# Reading a minibinder interface on an Acinetobacter DUF6985 protein

The binder covers an exposed strand edge, a neighboring helix and a sheet face bordered by loops on its target, a DUF6985 domain-containing protein from Acinetobacter. This 69-residue minibinder lays its second strand along the edge and its second helix across the sheet.

Target sequence: MKYRGYWLGDLTLSSFSEKAEVIVRAKRTGILPEQIDAMQLLLDMQDQIKQQATDAMFTLHEDIELMYENLQATEDIWKFLKLFQIEITDQHYYGEKDNNIAILLIFQSLWESEFCPAIEIKNGQCVAVLSGT

Starting binder: QNENRIYQPVPLLDPEGNPLVIRFEFEPMTEEEEEYEAMIRSISGGNSDARKLYELLLRAFLRRRRRRR

All structures here are modeled, so every effect on binding is a prediction, not a measurement. Each step alters the incumbent, the best design so far. Substituted residues are the binder's, and the partners they touch are the target's.

## Step 1: Positions 26 and 57

We change F to Y at position 26 and L to K at position 57. F26, on the second strand, rests against target G5, Y6, W7, K27 and R28; L57, on the second helix, touches G132.

With these substitutions, predicted affinity holds about steady, and neither is kept. Y26 adds a hydrogen bond to the G5 backbone, and K57 still touches G132. Both probably preserve what their predecessors supplied.

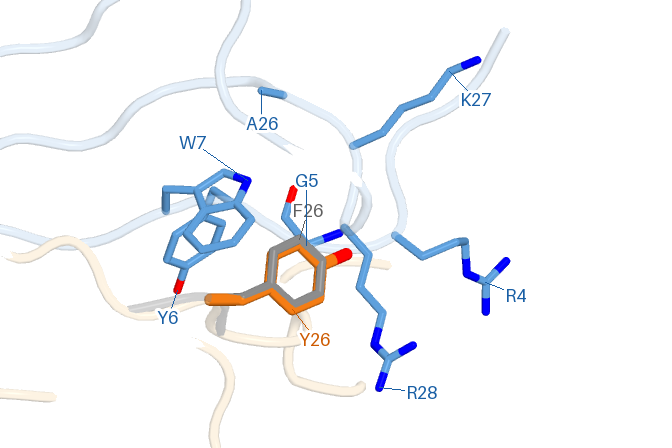
F to Y at position 26 near target G5, W7 and R28, with the old side chain gray, the new one orange and target residues blue. Dashes in these pictures mark polar contacts in a single prediction; some don't hold up in repeat predictions, and the text doesn't count them.

## Step 2: Positions 26 and 28

F to Y at position 26 returns, with P to E at position 28. Beside F26's broad contact, P28 only grazes target R4 and G5.

Relative to the incumbent, the modeled interaction is neither stronger nor weaker, so both are dropped. Y26 again bonds to G5, while E28 remains peripheral, probably too loosely engaged to matter.

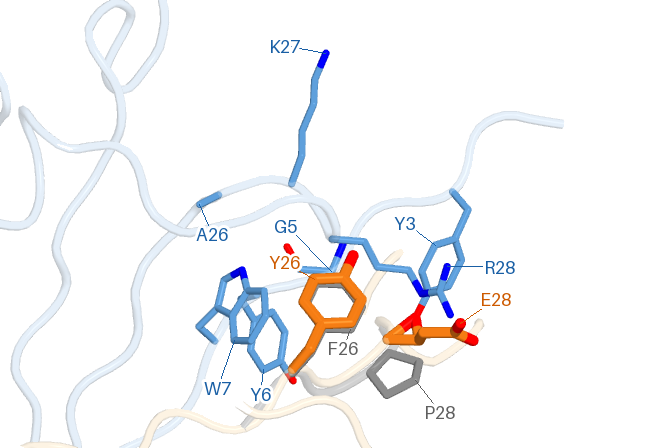
F to Y at position 26 and P to E at position 28, near target G5, Y6 and W7.

## Step 3: Positions 26 and 51

F to Y at position 26 now accompanies R to F at position 51. R51, on the second helix, hydrogen-bonds to the backbone of target Y93 and leans on Y94.

For this variant, predicted affinity rises, and it becomes the incumbent. F51 packs against both tyrosines. Since Y26 made little difference in earlier pairings, the likelier contributor is this ring settling against an aromatic loop.

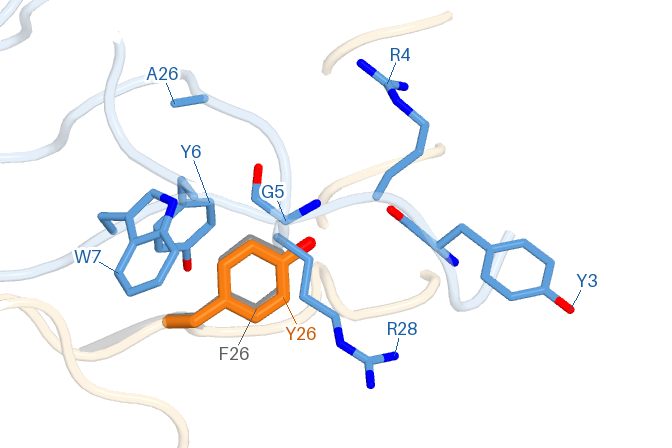
F to Y at position 26, beside target G5, Y6, W7 and R28.

## Step 4: Positions 24 and 33

We try F to P at position 24 and E to K at position 33. F24 nestles among target W7, L8, G9, V22, V24, I31 and M39; E33, on the first helix, hydrogen-bonds to Y6.

The variant is predicted to bind far worse and is discarded. No reliable bound arrangement emerges. Proline could both empty the hydrophobic pocket and distort the strand, though the charge reversal may contribute.

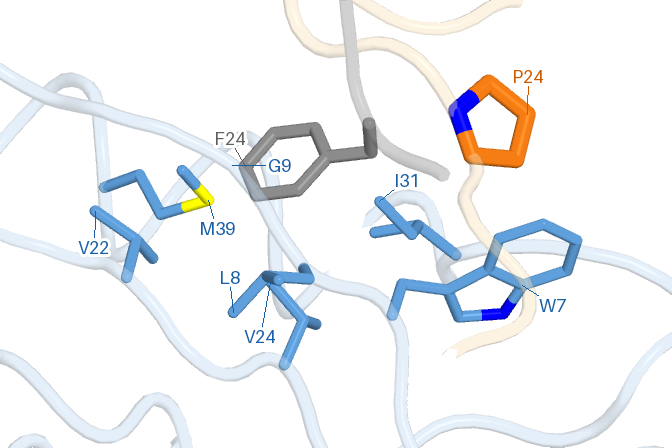
F to P at position 24, with target W7, V22, V24, I31 and M39.

## Step 5: Positions 24 and 26

Next come F to M at position 24 and Y to E at position 26, replacing the ring in the pocket and the ring beside target W7 and R28.

This binder is expected to bind far less avidly than the incumbent, which stays. Again the model cannot place it confidently. Losing both rings plausibly strips the strand of too much packing.

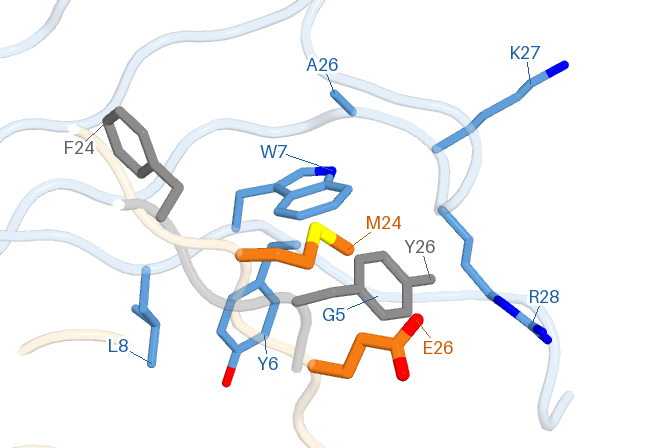
F to M at position 24 and Y to E at position 26, laid onto the earlier pose near target W7, L8 and R28.

## Step 6: Positions 27 and 57

We combine E to L at position 27 with L to K at position 57. E27 pairs its backbone with target Y6 and lies against Y6 and L8; L57 touches G132.

The computed verdict is a gain in affinity, and both are carried forward. L27 keeps the same contacts, while K57 only brushes G132 and T133. K57 brought no gain in step 1, so removing an acid from beside nonpolar side chains is the likelier explanation.

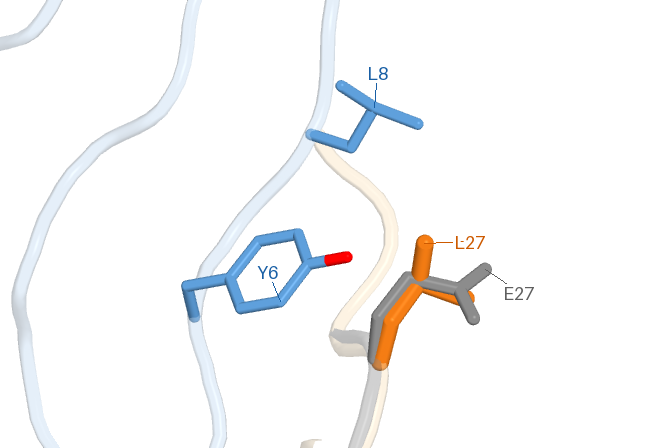
E to L at position 27, against target Y6 and L8.

## Step 7: Positions 27 and 55

The substitutions are L to Y at position 27 and E to F at position 55. L27 lies on target Y6 and L8; E55 hydrogen-bonds to Y94, near the like-charged E87.

Should the binder carry both, its predicted affinity falls, so the incumbent stands. Y27 retains its partners, but F55 makes only glancing contacts. Losing the bond to Y94 may be the cost.

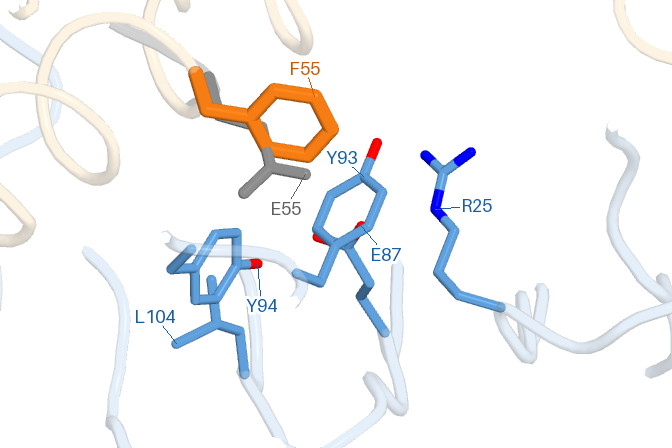
E to F at position 55, near target R25, E87, Y93 and Y94.

## Step 8: Positions 53 and 59

We change L to Q at position 53 and R to K at position 59. L53 hardly reaches target S131. R59 hydrogen-bonds to Q85 and forms a salt bridge with E87, close to the positive R25.

Relative to the incumbent, the modeled interaction is stronger, and both are kept. Q53 hydrogen-bonds to the G132 backbone. K59 gives up the salt bridge but keeps Q85 and packs against I106. Either the added polar bond or lysine's fit could account for the gain.

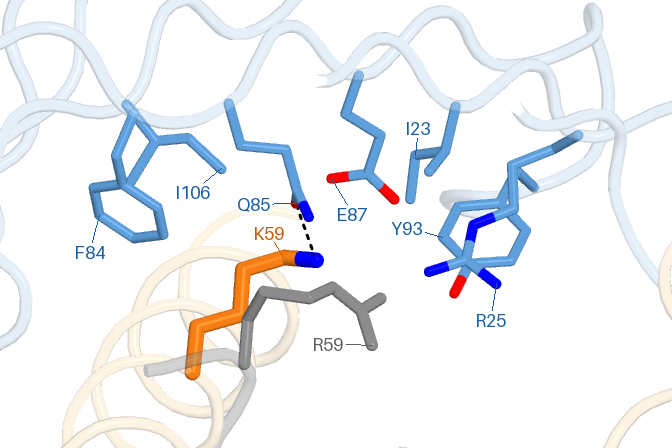
R to K at position 59, among target R25, Q85, E87 and I106.

## Step 9: Positions 55 and 56

Two side chains shorten: E to D at position 55 and L to V at position 56. E55 now bridges to target R25 as well as bonding to Y94; L56 sits on I106, A118, L130 and G132.

For this variant, predicted affinity falls, and it is set aside. D55 loses R25 and V56 loses I106, suggesting that reach matters at one or both sites.

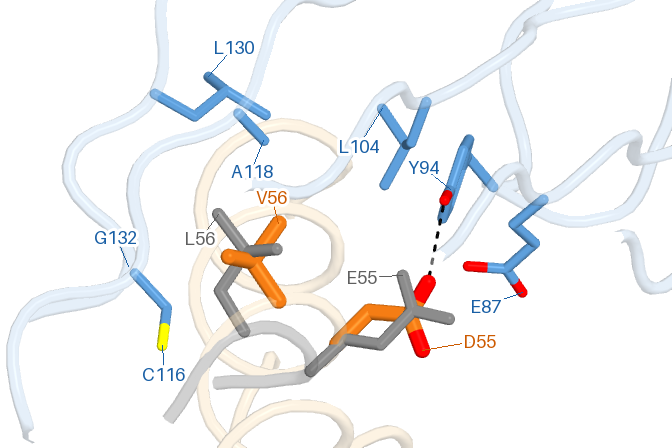
E to D at position 55 and L to V at position 56, near target Y94, A118 and L130.

## Step 10: Positions 51 and 52

We try F to W at position 51 and K to N at position 52. F51 packs against target Y93 and Y94; K52 lies along Y94 and L130 and forms salt bridges with E96 and E120.

The variant is predicted to bind far worse, leaving the incumbent in place. The binder shifts, W51 lands on L130, and N52 finds no stable partner. Lost charge pairing, the bulkier ring or both may dislodge the helix.

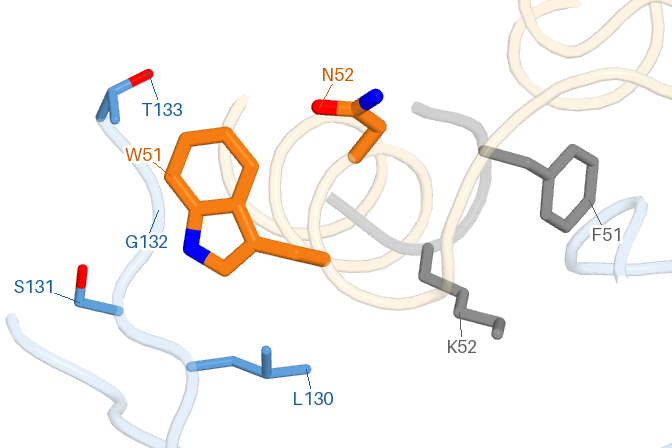
F to W at position 51 and K to N at position 52, with the old binder laid onto the new pose near target L130 and G132.

## Step 11: Positions 13 and 63

Here we make L to F at position 13 and R to L at position 63. L13, on the first strand, bonds through its backbone to target Q40; R63 touches F84 and hydrogen-bonds to Q108.

This binder is expected to bind about as avidly as the incumbent and is not adopted. F13 keeps the backbone bond, and L63 packs against F84 and Q108, perhaps offsetting the lost polar contact.

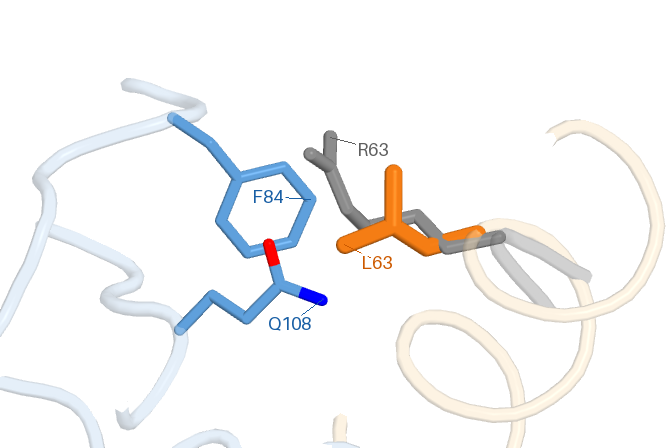
R to L at position 63, beside target F84 and Q108.

## Step 12: Positions 7 and 8

We change Y to F at position 7 and Q to A at position 8. Y7 skims target W7; Q8 touches W7 and I31, bonding to the latter's backbone.

The prediction is no real difference, so the incumbent remains. F7 stays marginal and A8 retains only W7, suggesting that the I31 contact contributes little.

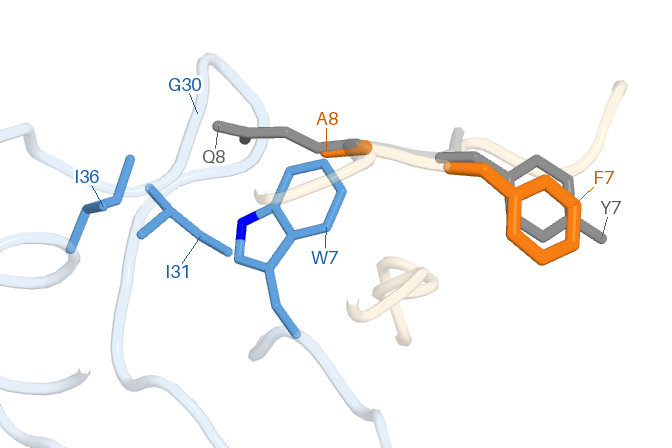
Y to F at position 7 and Q to A at position 8, near target W7 and I31.

## Step 13: Positions 59 and 64

The pair is K to Q at position 59 and R to K at position 64. K59 bonds to target Q85 and touches I106; R64 both packs against E114 and pairs with its charge.

With these substitutions, predicted affinity falls, and neither is kept. Q59 loses the hydrogen bond, while K64 keeps the salt bridge without the packing. Either loss could loosen this end of the helix.

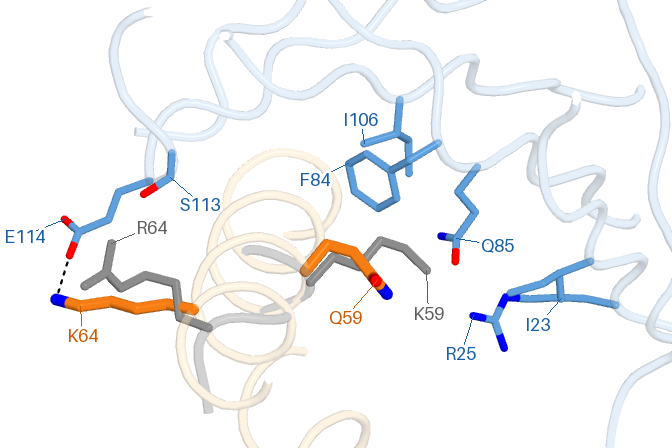
K to Q at position 59 and R to K at position 64, near target Q85, I106 and E114.

## Step 14: Positions 13 and 25

We try L to H at position 13 and E to Q at position 25. L13 and E25 use their backbones to bond to target Q40 and L8, respectively.

Relative to the incumbent, the modeled interaction is essentially unchanged, and we keep neither. Both bonds survive, presumably because they depend little on the side chain.

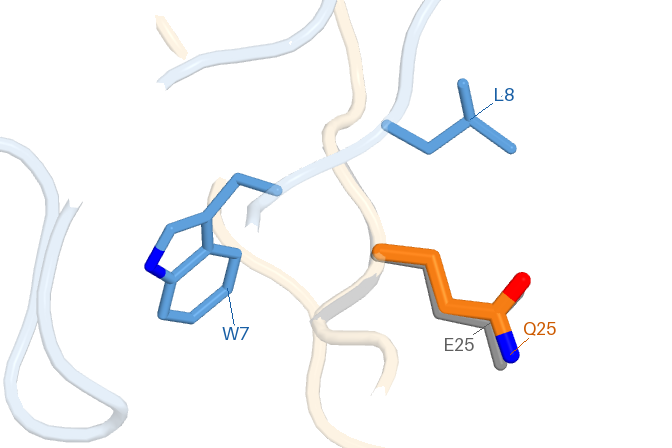
E to Q at position 25, beside target W7 and L8.

## Step 15: Positions 23 and 56

Next are R to A at position 23 and L to A at position 56. R23 grazes target L8 and G9, whereas L56 covers the patch around A118 and L130.

For this variant, predicted affinity falls sharply, and it is discarded. A23 remains peripheral, but A56 touches only I106. Lost hydrophobic packing at position 56 is the likelier cause.

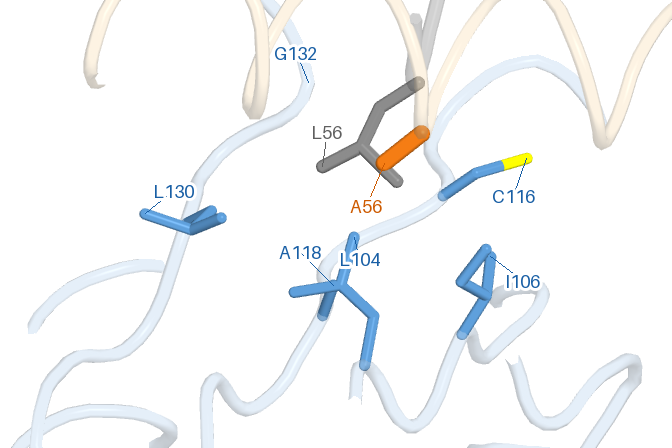
L to A at position 56, among target I106, A118, L130 and G132.

## Step 16: Positions 24 and 56

We make F to V at position 24 and L to S at position 56. F24 fills the pocket beside target W7, and L56 rests on the sheet.

The variant is predicted to bind far worse, so the incumbent holds. V24 on the binder reaches only W7 and L8, and S56 only C116. Both hydrophobic sites appear underfilled, though their costs cannot be separated.

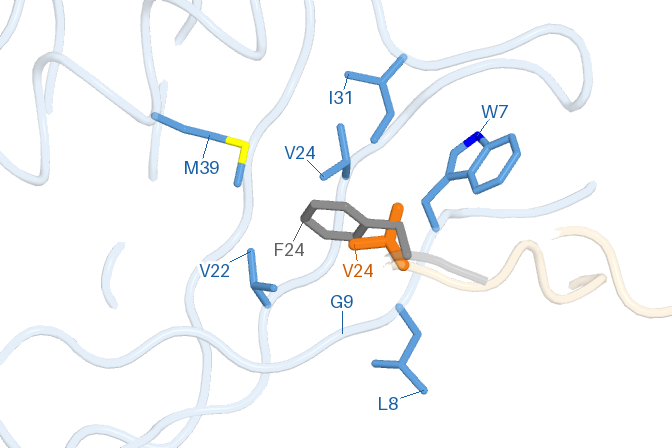
F to V at position 24, with target W7, L8, V22, V24 and M39.

## Step 17: Positions 55 and 59

We combine E to Y at position 55 with K to R at position 59. E55 engages target R25 and Y94; K59 engages Q85 and I106.

This binder is expected to bind less avidly and is dropped. Y55 hydrogen-bonds to R25 and E87 but leaves Y94, while R59 keeps the Q85 bond. Replacing a salt bridge with neutral bonds beside R25, with a positive binder residue nearby, may be unfavorable.

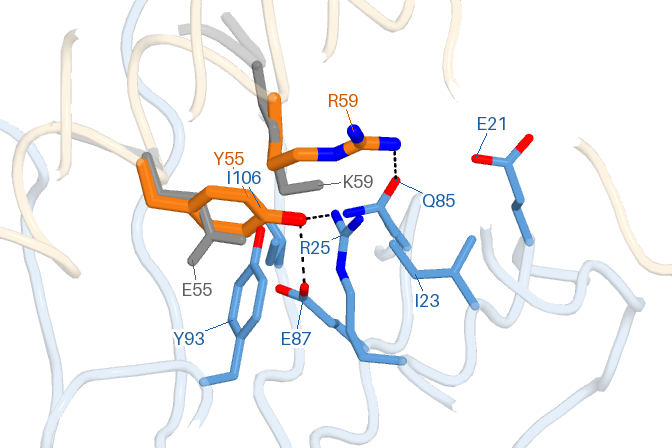
E to Y at position 55 and K to R at position 59, near target R25, Q85 and E87.

## Step 18: Positions 26 and 27

We try Y to F at position 26 and L to R at position 27. Y26 bonds to target G5 and packs beside W7; L27 lies on Y6 and L8.

The computed result is no real difference, and the incumbent stays. F26 loses the hydrogen bond but keeps the packing, and R27 preserves L27's contacts. The hydroxyl seems dispensable, and arginine's long stem may stand in for leucine.

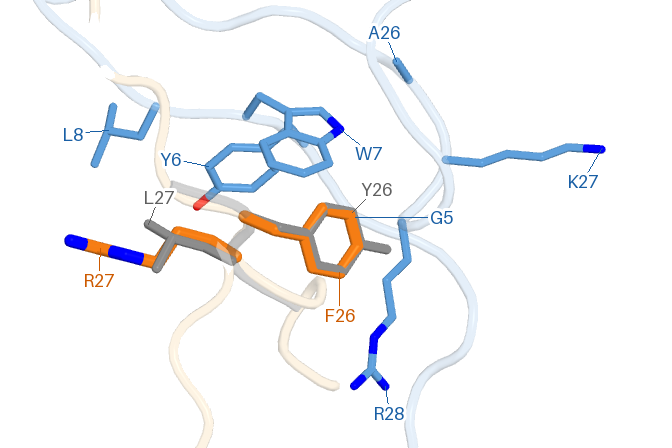
Y to F at position 26 and L to R at position 27, along target Y6, W7 and L8.

## Step 19: Positions 52 and 55

We change K to Q at position 52 and E to L at position 55. K52 pairs with target E96 and E120, and E55 with R25.

Should the binder carry both, its predicted affinity falls steeply, so neither is kept. Q52 still touches Y94 and L130, and L55 skims the tyrosine loop, but their salt bridges are gone. Packing alone apparently cannot replace those charges.

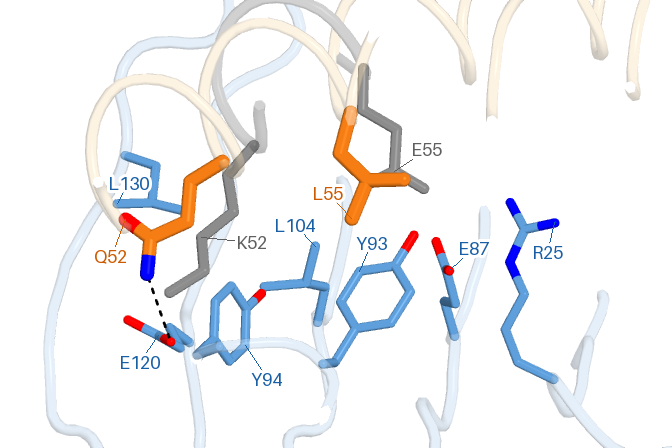
K to Q at position 52 and E to L at position 55, near target R25, Y94 and E120.

## The resulting design

The best design is the incumbent from step 8, carrying Y26, L27, F51, Q53, K57 and K59. It is predicted to bind far better than the start, with a confidently modeled interface.

Final binder: QNENRIYQPVPLLDPEGNPLVIRFEYLPMTEEEEEYEAMIRSISGGNSDAFKQYELKLKAFLRRRRRRR

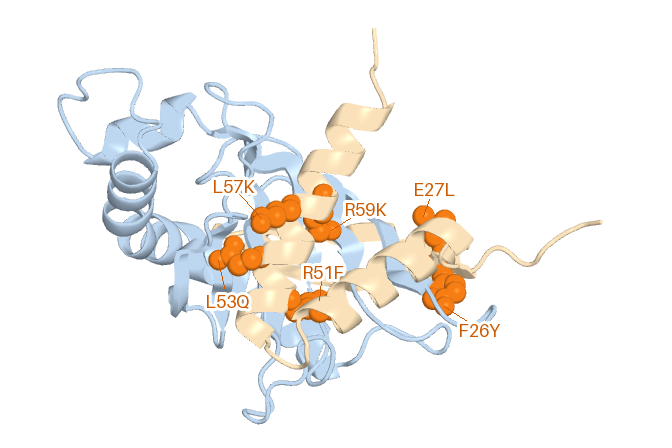
The final complex, with the target pale blue, the binder pale orange and side chains that differ from the start as orange spheres.

## What this target wants

Because substitutions came in pairs, individual preferences remain inferences. Along the target's strand edge, the predictions favor backbone pairing, pocket-filling F24 and either F or Y at binder position 26. Position 27 accepts leucine or arginine, perhaps in preference to an acid.

On the binder's second helix, they favor F51 against the target's tyrosine loop, a full-sized leucine at position 56, positive K52 facing target E96 and E120, and negative E55 reaching target R25 and Y94. Q53 and K59 are favored together. Binder positions 7, 8, 13, 25, 28 and 63 look tolerant of the changes tried.

The predictions argue against shrinking the binder's hydrophobic anchors at positions 24 and 56, putting proline into the pairing strand, or neutralizing positions 52 and 55.